Interviewer: A loop tryptophan stands out in this site on ribosomal silencing factor RsfS. The target sequence is: MDSRAKALLAARAADEKKAKDVVILDIQHLTPLCDYFVIASGNSGIQVRAIAEAVEGRLAEAGFSLDHREGKNDAGWMLLDYGDVVIHIFIEERRAFYDLERLWGDAKRIETGFA

The binder is an antibody Fv, starting as: VH: QVQLVQSGAEVKKPGSSVKVSCKASGGTLDFVSVSWVRQAPGQGLEYLGEVLTVISKTNYNKKFKGRVTITADKSTSTAYMELSSLRSEDTAVYYCARPGGGPGGGGYFMGYWGQGTMVTVSS VL: DVVMTQSPLSLPVTLGQPASISCRSSQSLVDKNGNTLLNWFQQRPGQSPRRLIYKGSDRDSGVPDRFSGSGSGTDFTLKISRVEAEDVGVYYCMQFLQSTYTFGQGTKLEIK

A model of the two together, with the target as the first chain:
Amino acid sequence: MDSRAKALLAARAADEKKAKDVVILDIQHLTPLCDYFVIASGNSGIQVRAIAEAVEGRLAEAGFSLDHREGKNDAGWMLLDYGDVVIHIFIEERRAFYDLERLWGDAKRIETGFA
Amino acid sequence: QVQLVQSGAEVKKPGSSVKVSCKASGGTLDFVSVSWVRQAPGQGLEYLGEVLTVISKTNYNKKFKGRVTITADKSTSTAYMELSSLRSEDTAVYYCARPGGGPGGGGYFMGYWGQGTMVTVSS
Amino acid sequence: DVVMTQSPLSLPVTLGQPASISCRSSQSLVDKNGNTLLNWFQQRPGQSPRRLIYKGSDRDSGVPDRFSGSGSGTDFTLKISRVEAEDVGVYYCMQFLQSTYTFGQGTKLEIK
């Protein structure tokens, strides 16, 4: 099971739960600590949690173990850490504030195959 | 214009510990990897380890085997390196570094460096 | 660990003349995606290191074009086409393919 397949599965699960602007960043050439970031938006803190739960459920079905979760008390951001893949789910204003896509602007974007 | 600002010089006794801080000015340490490198007087550069701050995931040089602890504090956007059981051979300048300076404005390893923190270990 | 070997360790150069620094790794530094995971750093006397070259050959912003990196696999070269007084310092190659990152020993560049 490779990290790219894990990232694609997470992105698909987020998209199926109606996450917006789902992006996969390949950061393998930029740090050895993580292969991919998956970034998605929800329209509310409730939807952010629902997307995170859907992603976690789908990855658990595929046999991937969550290392840890953060942002439980933060209505605008959830993080799911799978070691080689880290999933970030934000409300849009929080996503724009942290701007991970700019911080990791030399990352390669991975095509997801969905709109 | 990211600048990494480290804590001040320290003088320590053998057997004690030192904790050096690193904080970004004009940028952030959140969501990036922060590396630590040292240089003994007249010697080359030596990697100690790093932390991916968002998840506190670490990697350590095996040479230091449990003596180095690297952490991040998200509430203050500050990274720390602690070296325990200090020996005279640990006398060095300690640097933090983070990715930056690539064509996309981000990502490339050790693009920004702190000013260095002199740690002197003597009896 | 990946061993990084630099040569020469001391490099006296006449102002305006070229300089060449070699770096060799104990294994290939090319990753799964074809990226070369080697950087070059300059450390001027009394200063922090400064990255000059990333990915083996790509010059950092603000680095003069007299600096160039080349090579692939296990053999890498940093060249300075015309040495200037400000180029005095120690130059390091560094690999970051494997998690215990390693530097070469350093090459001290001095003006004759």

How should we read the substitutions?

Designer: All structures and outcomes here are computed, and only experiments could confirm them. H: and L: mark the antibody's heavy and light chains, numbered sequentially rather than by an antibody scheme. Target residues, like that tryptophan, W104, have no prefix. Each step is compared with the working design, the best so far, which changes only after a predicted gain.

Interviewer: What does H:F31H in CDR-H1 do?

Designer: It is predicted to be damaging. Phenylalanine nestles among W77, H88, Y98 and L100. Histidine keeps the backbone hydrogen bond to W104 but loses W77 and H88, suggesting that a smaller, more polar ring fills this aromatic pocket poorly.

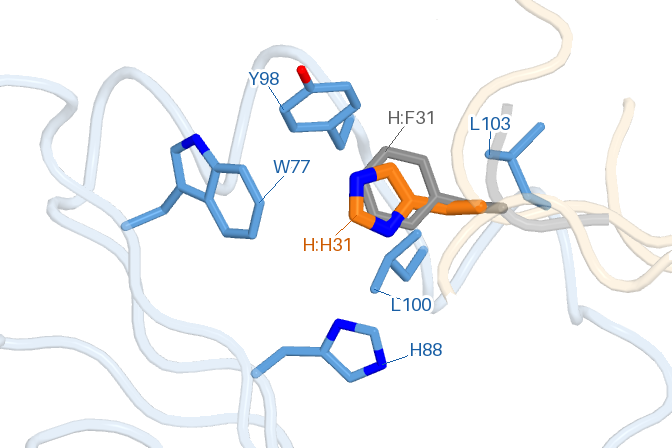
H:F31H beside W77, H88, Y98 and L100, with the old side chain gray, the new one orange and target residues blue. In every panel, a dashed line is a polar contact in that particular model; only those that persist from model to model count as bonds in the text.

Interviewer: And H:G102N + H:G107I in CDR-H3?

Designer: A predicted loss. Both glycines only graze the target. Asparagine adds a hydrogen bond to D106, and isoleucine meets L103 and W104, but H:Y108 loses its packing against H29 and D106. The added side chains may distort the loop.

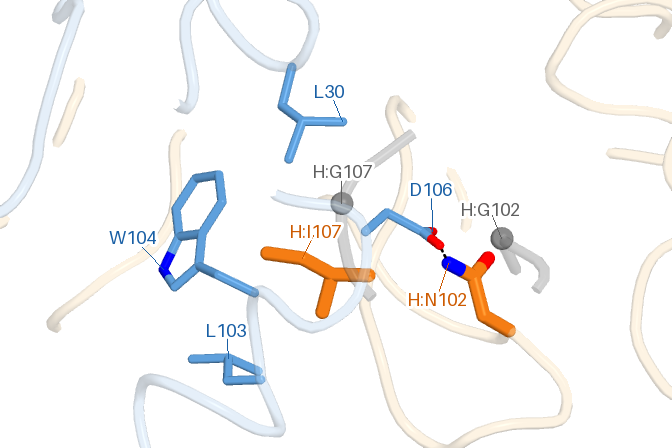
H:G102N + H:G107I with L30, L103, W104 and D106.

Interviewer: What about H:I55Q + H:G107M, in CDR-H2 and CDR-H3?

Designer: The predicted loss is large. H:I55 originally rests against L79, D81 and V86, a partly hydrophobic surface that may suit glutamine less. The new complex cannot be placed reliably, however, so contacts cannot explain the result.

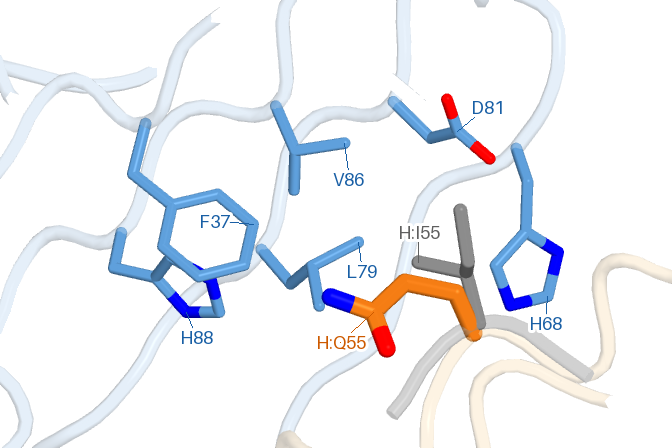
H:I55Q with F37, L79, D81 and V86.

Interviewer: How does H:P99M in CDR-H3 fare?

Designer: It is predicted to be advantageous, and joins the working design. Proline has no consistent target contact, whereas methionine reaches W104, as H:L52 now does too. A flexible, nonpolar side chain probably helps bury the tryptophan's broad ring.

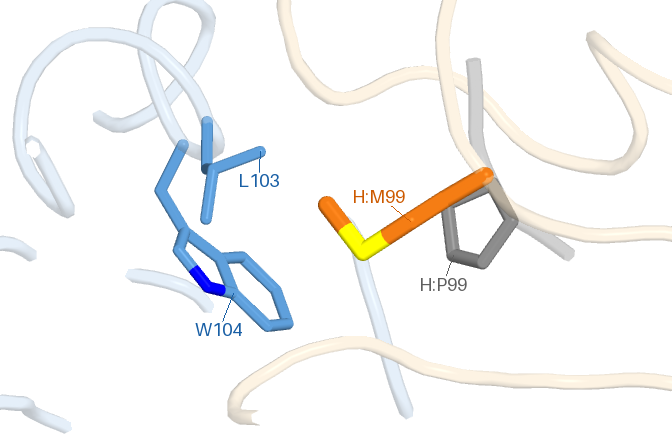
H:P99M beside L103 and W104.

Interviewer: What happens with H:V32L in CDR-H1?

Designer: This step brings a predicted loss. Valine touches L103, and leucine adds W104, while H:N59 leaves P32. With other contacts also forming, the cause is unclear, though leucine may crowd an already occupied surface.

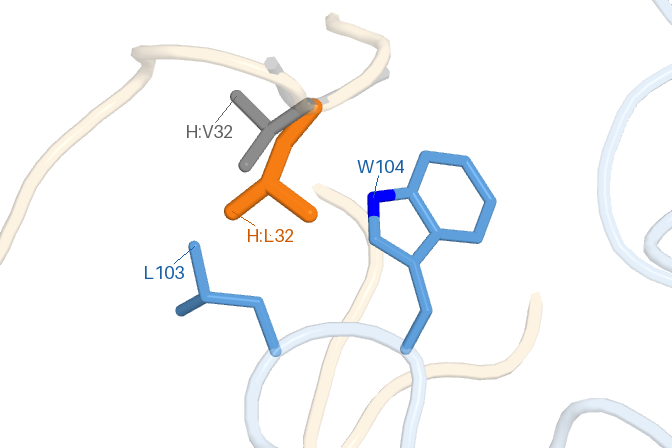
H:V32L with L103 and W104.

Interviewer: And H:L52M + H:G104A, in CDR-H2 and CDR-H3?

Designer: Together they are predicted to be damaging. Methionine keeps leucine's contacts with L33 and W104 and adds F37, while H:104 goes from brushing R102 to brushing D106. H:N59 loses L33, but the contacts offer no clear explanation.

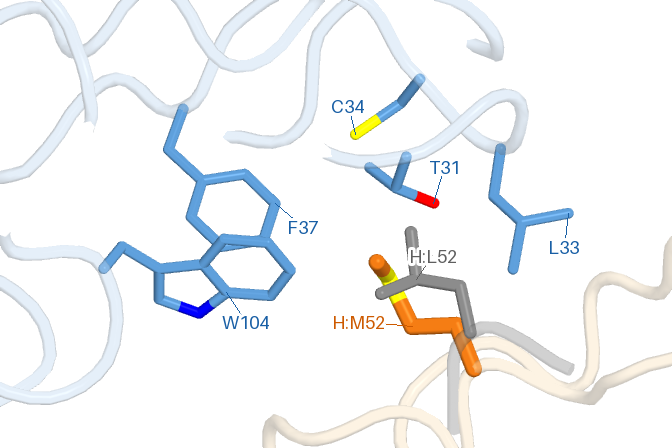
H:L52M among L33, F37 and W104.

Interviewer: What does H:E50F in CDR-H2 bring?

Designer: A large predicted loss. Glutamate hydrogen-bonds to T31 and lies against L33. Phenylalanine contacts P32 and L33 but cannot make that bond, and H:N59 loses both P32 and L33. Lost polarity and added bulk may each matter.

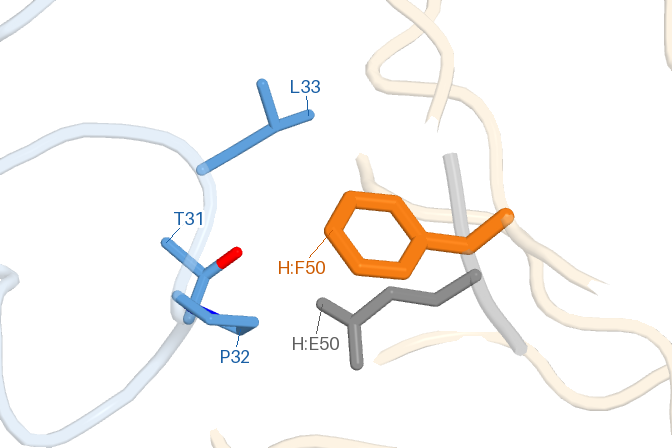
H:E50F beside T31, P32 and L33.

Interviewer: How about H:G107E?

Designer: It is predicted to be damaging. Glycine's backbone hydrogen bond to D106 disappears, and glutamate only skims that residue. Repulsion between the acids could contribute, but the loop may simply need glycine's backbone freedom.

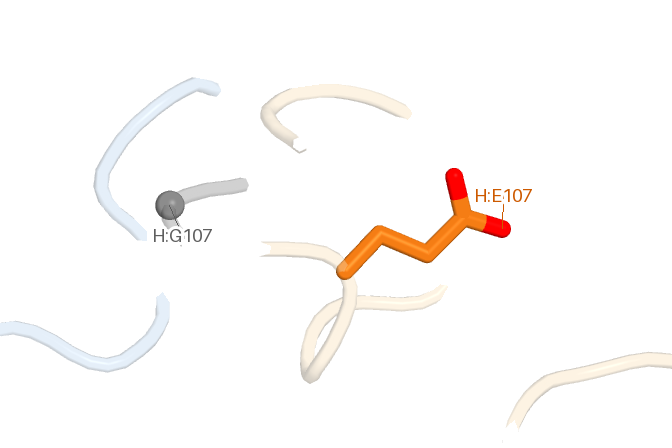
H:G107E, with the old binder overlaid on the new pose and no target residue near enough to draw.

Interviewer: What about H:S33V + L:F96Q, in CDR-H1 and CDR-L3?

Designer: The pair gives a predicted gain, and both are carried forward. Valine meets T31, where serine has no stable contact. Glutamine replaces phenylalanine's glancing contact with H29 by a hydrogen bond to the L30 backbone. Both plausibly suit this target loop, though their contributions cannot be separated.

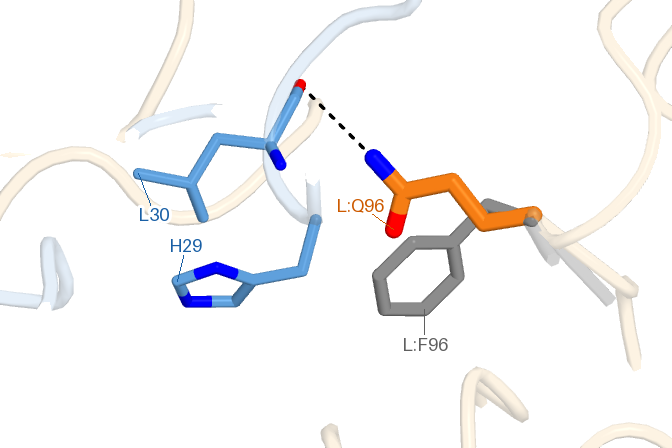
L:F96Q with H29 and L30.

Interviewer: And H:E50L + H:P103Y, in CDR-H2 and CDR-H3?

Designer: That is a predicted loss. Tyrosine lies against R102 and G105, where proline only grazes R102. Leucine keeps L33 but gives up the T31 hydrogen bond, and H:V33 also leaves T31. As with H:E50F, removing the polar group may be the cost.

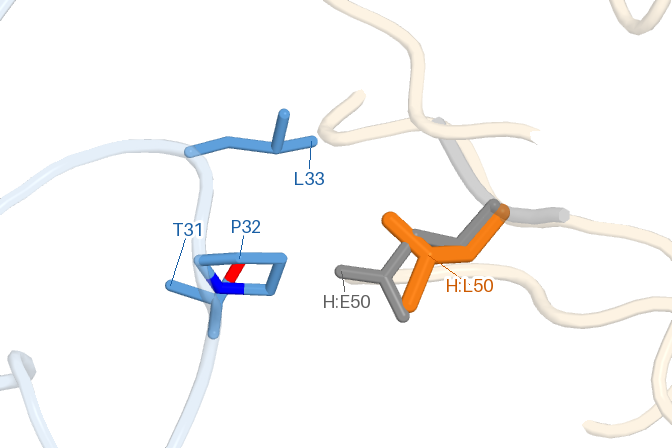
H:E50L beside T31, P32 and L33.

Interviewer: How does H:G107R + L:Y101N fare, in CDR-H3 and CDR-L3?

Designer: It is predicted to be damaging. The H:107 backbone hydrogen bond moves from L103 to D106, asparagine loses tyrosine's light touch on L30, T31 and P32, and H:V33 parts from T31. Either substitution could be responsible.

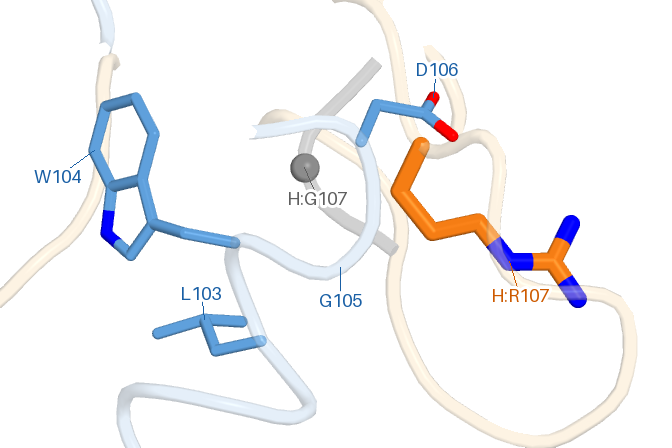
H:G107R with L103, W104, G105 and D106.

Interviewer: What does H:Y108Q in CDR-H3 do?

Designer: It is predicted to be tolerated, with no real change, so the working design keeps tyrosine. That ring only brushes D106 here, and glutamine makes no lasting contact, so there is probably little to lose.

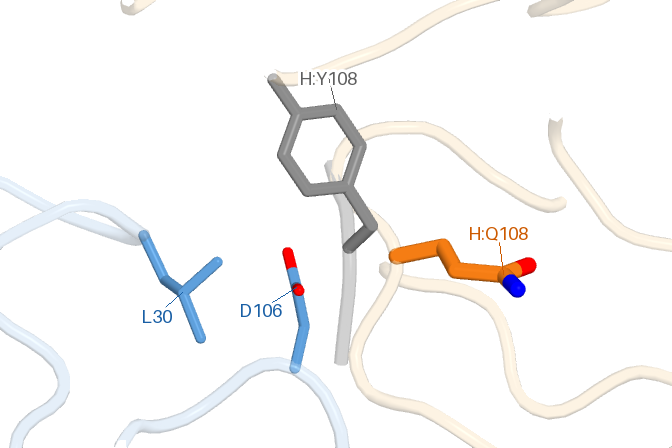
H:Y108Q with L30 and D106.

Interviewer: And H:T58S + H:R98W, in CDR-H2 and CDR-H3?

Designer: The prediction is neutral, and neither is kept. Threonine and serine both skim L33, while tryptophan loses arginine's faint contact with L103. Both positions appear peripheral.

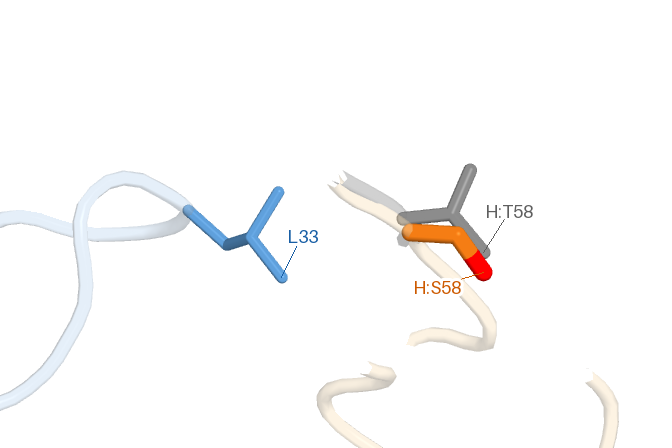
H:T58S beside L33.

Interviewer: What about H:D30N + L:N33D, in CDR-H1 and CDR-L1?

Designer: They are predicted to be advantageous, and both enter the working design. H:30 loses a slight contact with Y98. L:33, previously just grazing D26, forms a salt bridge with K108, which may outweigh the like charge of nearby D26. CDR-H3 also gains backbone hydrogen bonds to R102 and D106 while losing that to L103. Neither substitution can take sole credit.

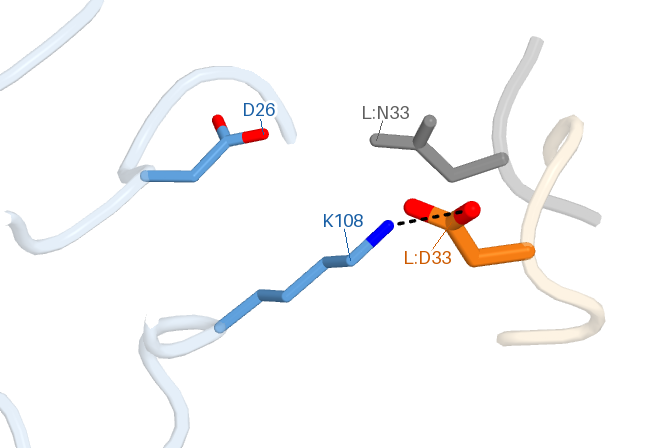
L:N33D with D26 and K108.

Interviewer: What happens with H:V33W + H:G107V?

Designer: They are predicted to be severely damaging. Tryptophan extends H:33's contact from T31 to L30 and W104, and the new valine presses on L30 and W104, which glycine only brushes. Yet the hydrogen bonds from H:G106 to D106 and L:Q96 to L30 vanish, suggesting that bulk displaces well-placed polar contacts.

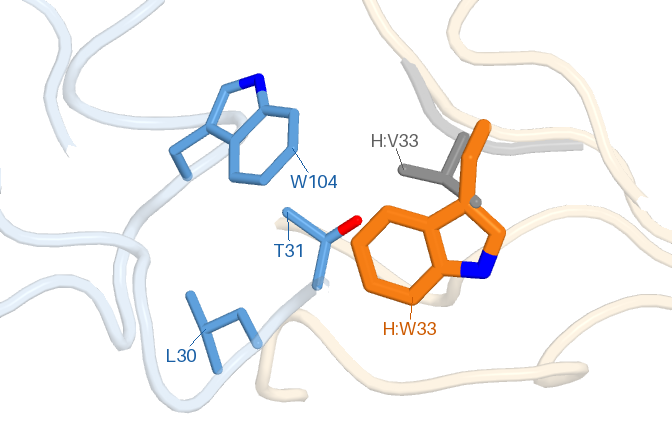
H:V33W among L30, T31 and W104.

Interviewer: Which design is best overall?

Designer: The one carrying H:D30N + H:S33V + H:P99M + L:N33D + L:F96Q, a large predicted gain over the start, with a confidently modelled interface. Its sequence is: VH: QVQLVQSGAEVKKPGSSVKVSCKASGGTLNFVVVSWVRQAPGQGLEYLGEVLTVISKTNYNKKFKGRVTITADKSTSTAYMELSSLRSEDTAVYYCARMGGGPGGGGYFMGYWGQGTMVTVSS VL: DVVMTQSPLSLPVTLGQPASISCRSSQSLVDKDGNTLLNWFQQRPGQSPRRLIYKGSDRDSGVPDRFSGSGSGTDFTLKISRVEAEDVGVYYCMQQLQSTYTFGQGTKLEIK

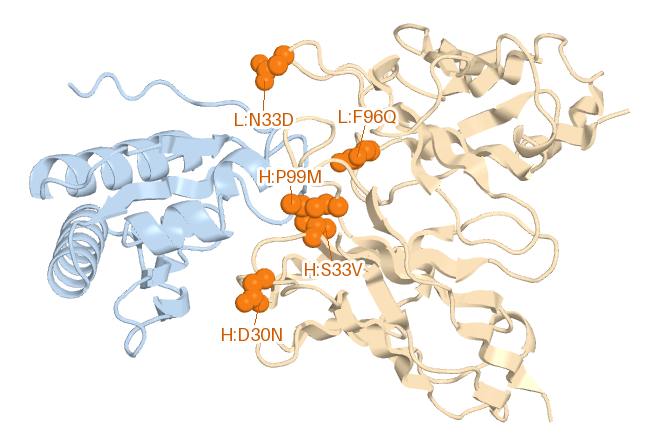
The final complex, with the target pale blue, the binder pale orange and side chains that differ from the start as orange spheres.

Interviewer: So what does this target want from a binder?

Designer: The predictions favor a hydrophobic center: phenylalanine at H:31 among W77, H88, Y98 and L100, methionine at H:99 against L103 and W104, and moderately sized aliphatic side chains at H:32, H:33, H:52 and H:55. Around it, they favor glutamate at H:50 near T31, glutamine at L:96 for the L30 backbone, and aspartate at L:33 facing K108, though the last two come from paired steps. Lysines H:K57 and H:K74, never varied, engage the L33 backbone and E70 respectively.

They also favor glycines in CDR-H3, whose backbone bonds to R102 and D106. Every step replacing H:G107 is a predicted loss, although only glutamate is tried alone. They argue against histidine at H:31, nonpolar replacements at H:50, and extra bulk around W104 once H:M99 is there, especially where it costs hydrogen bonds.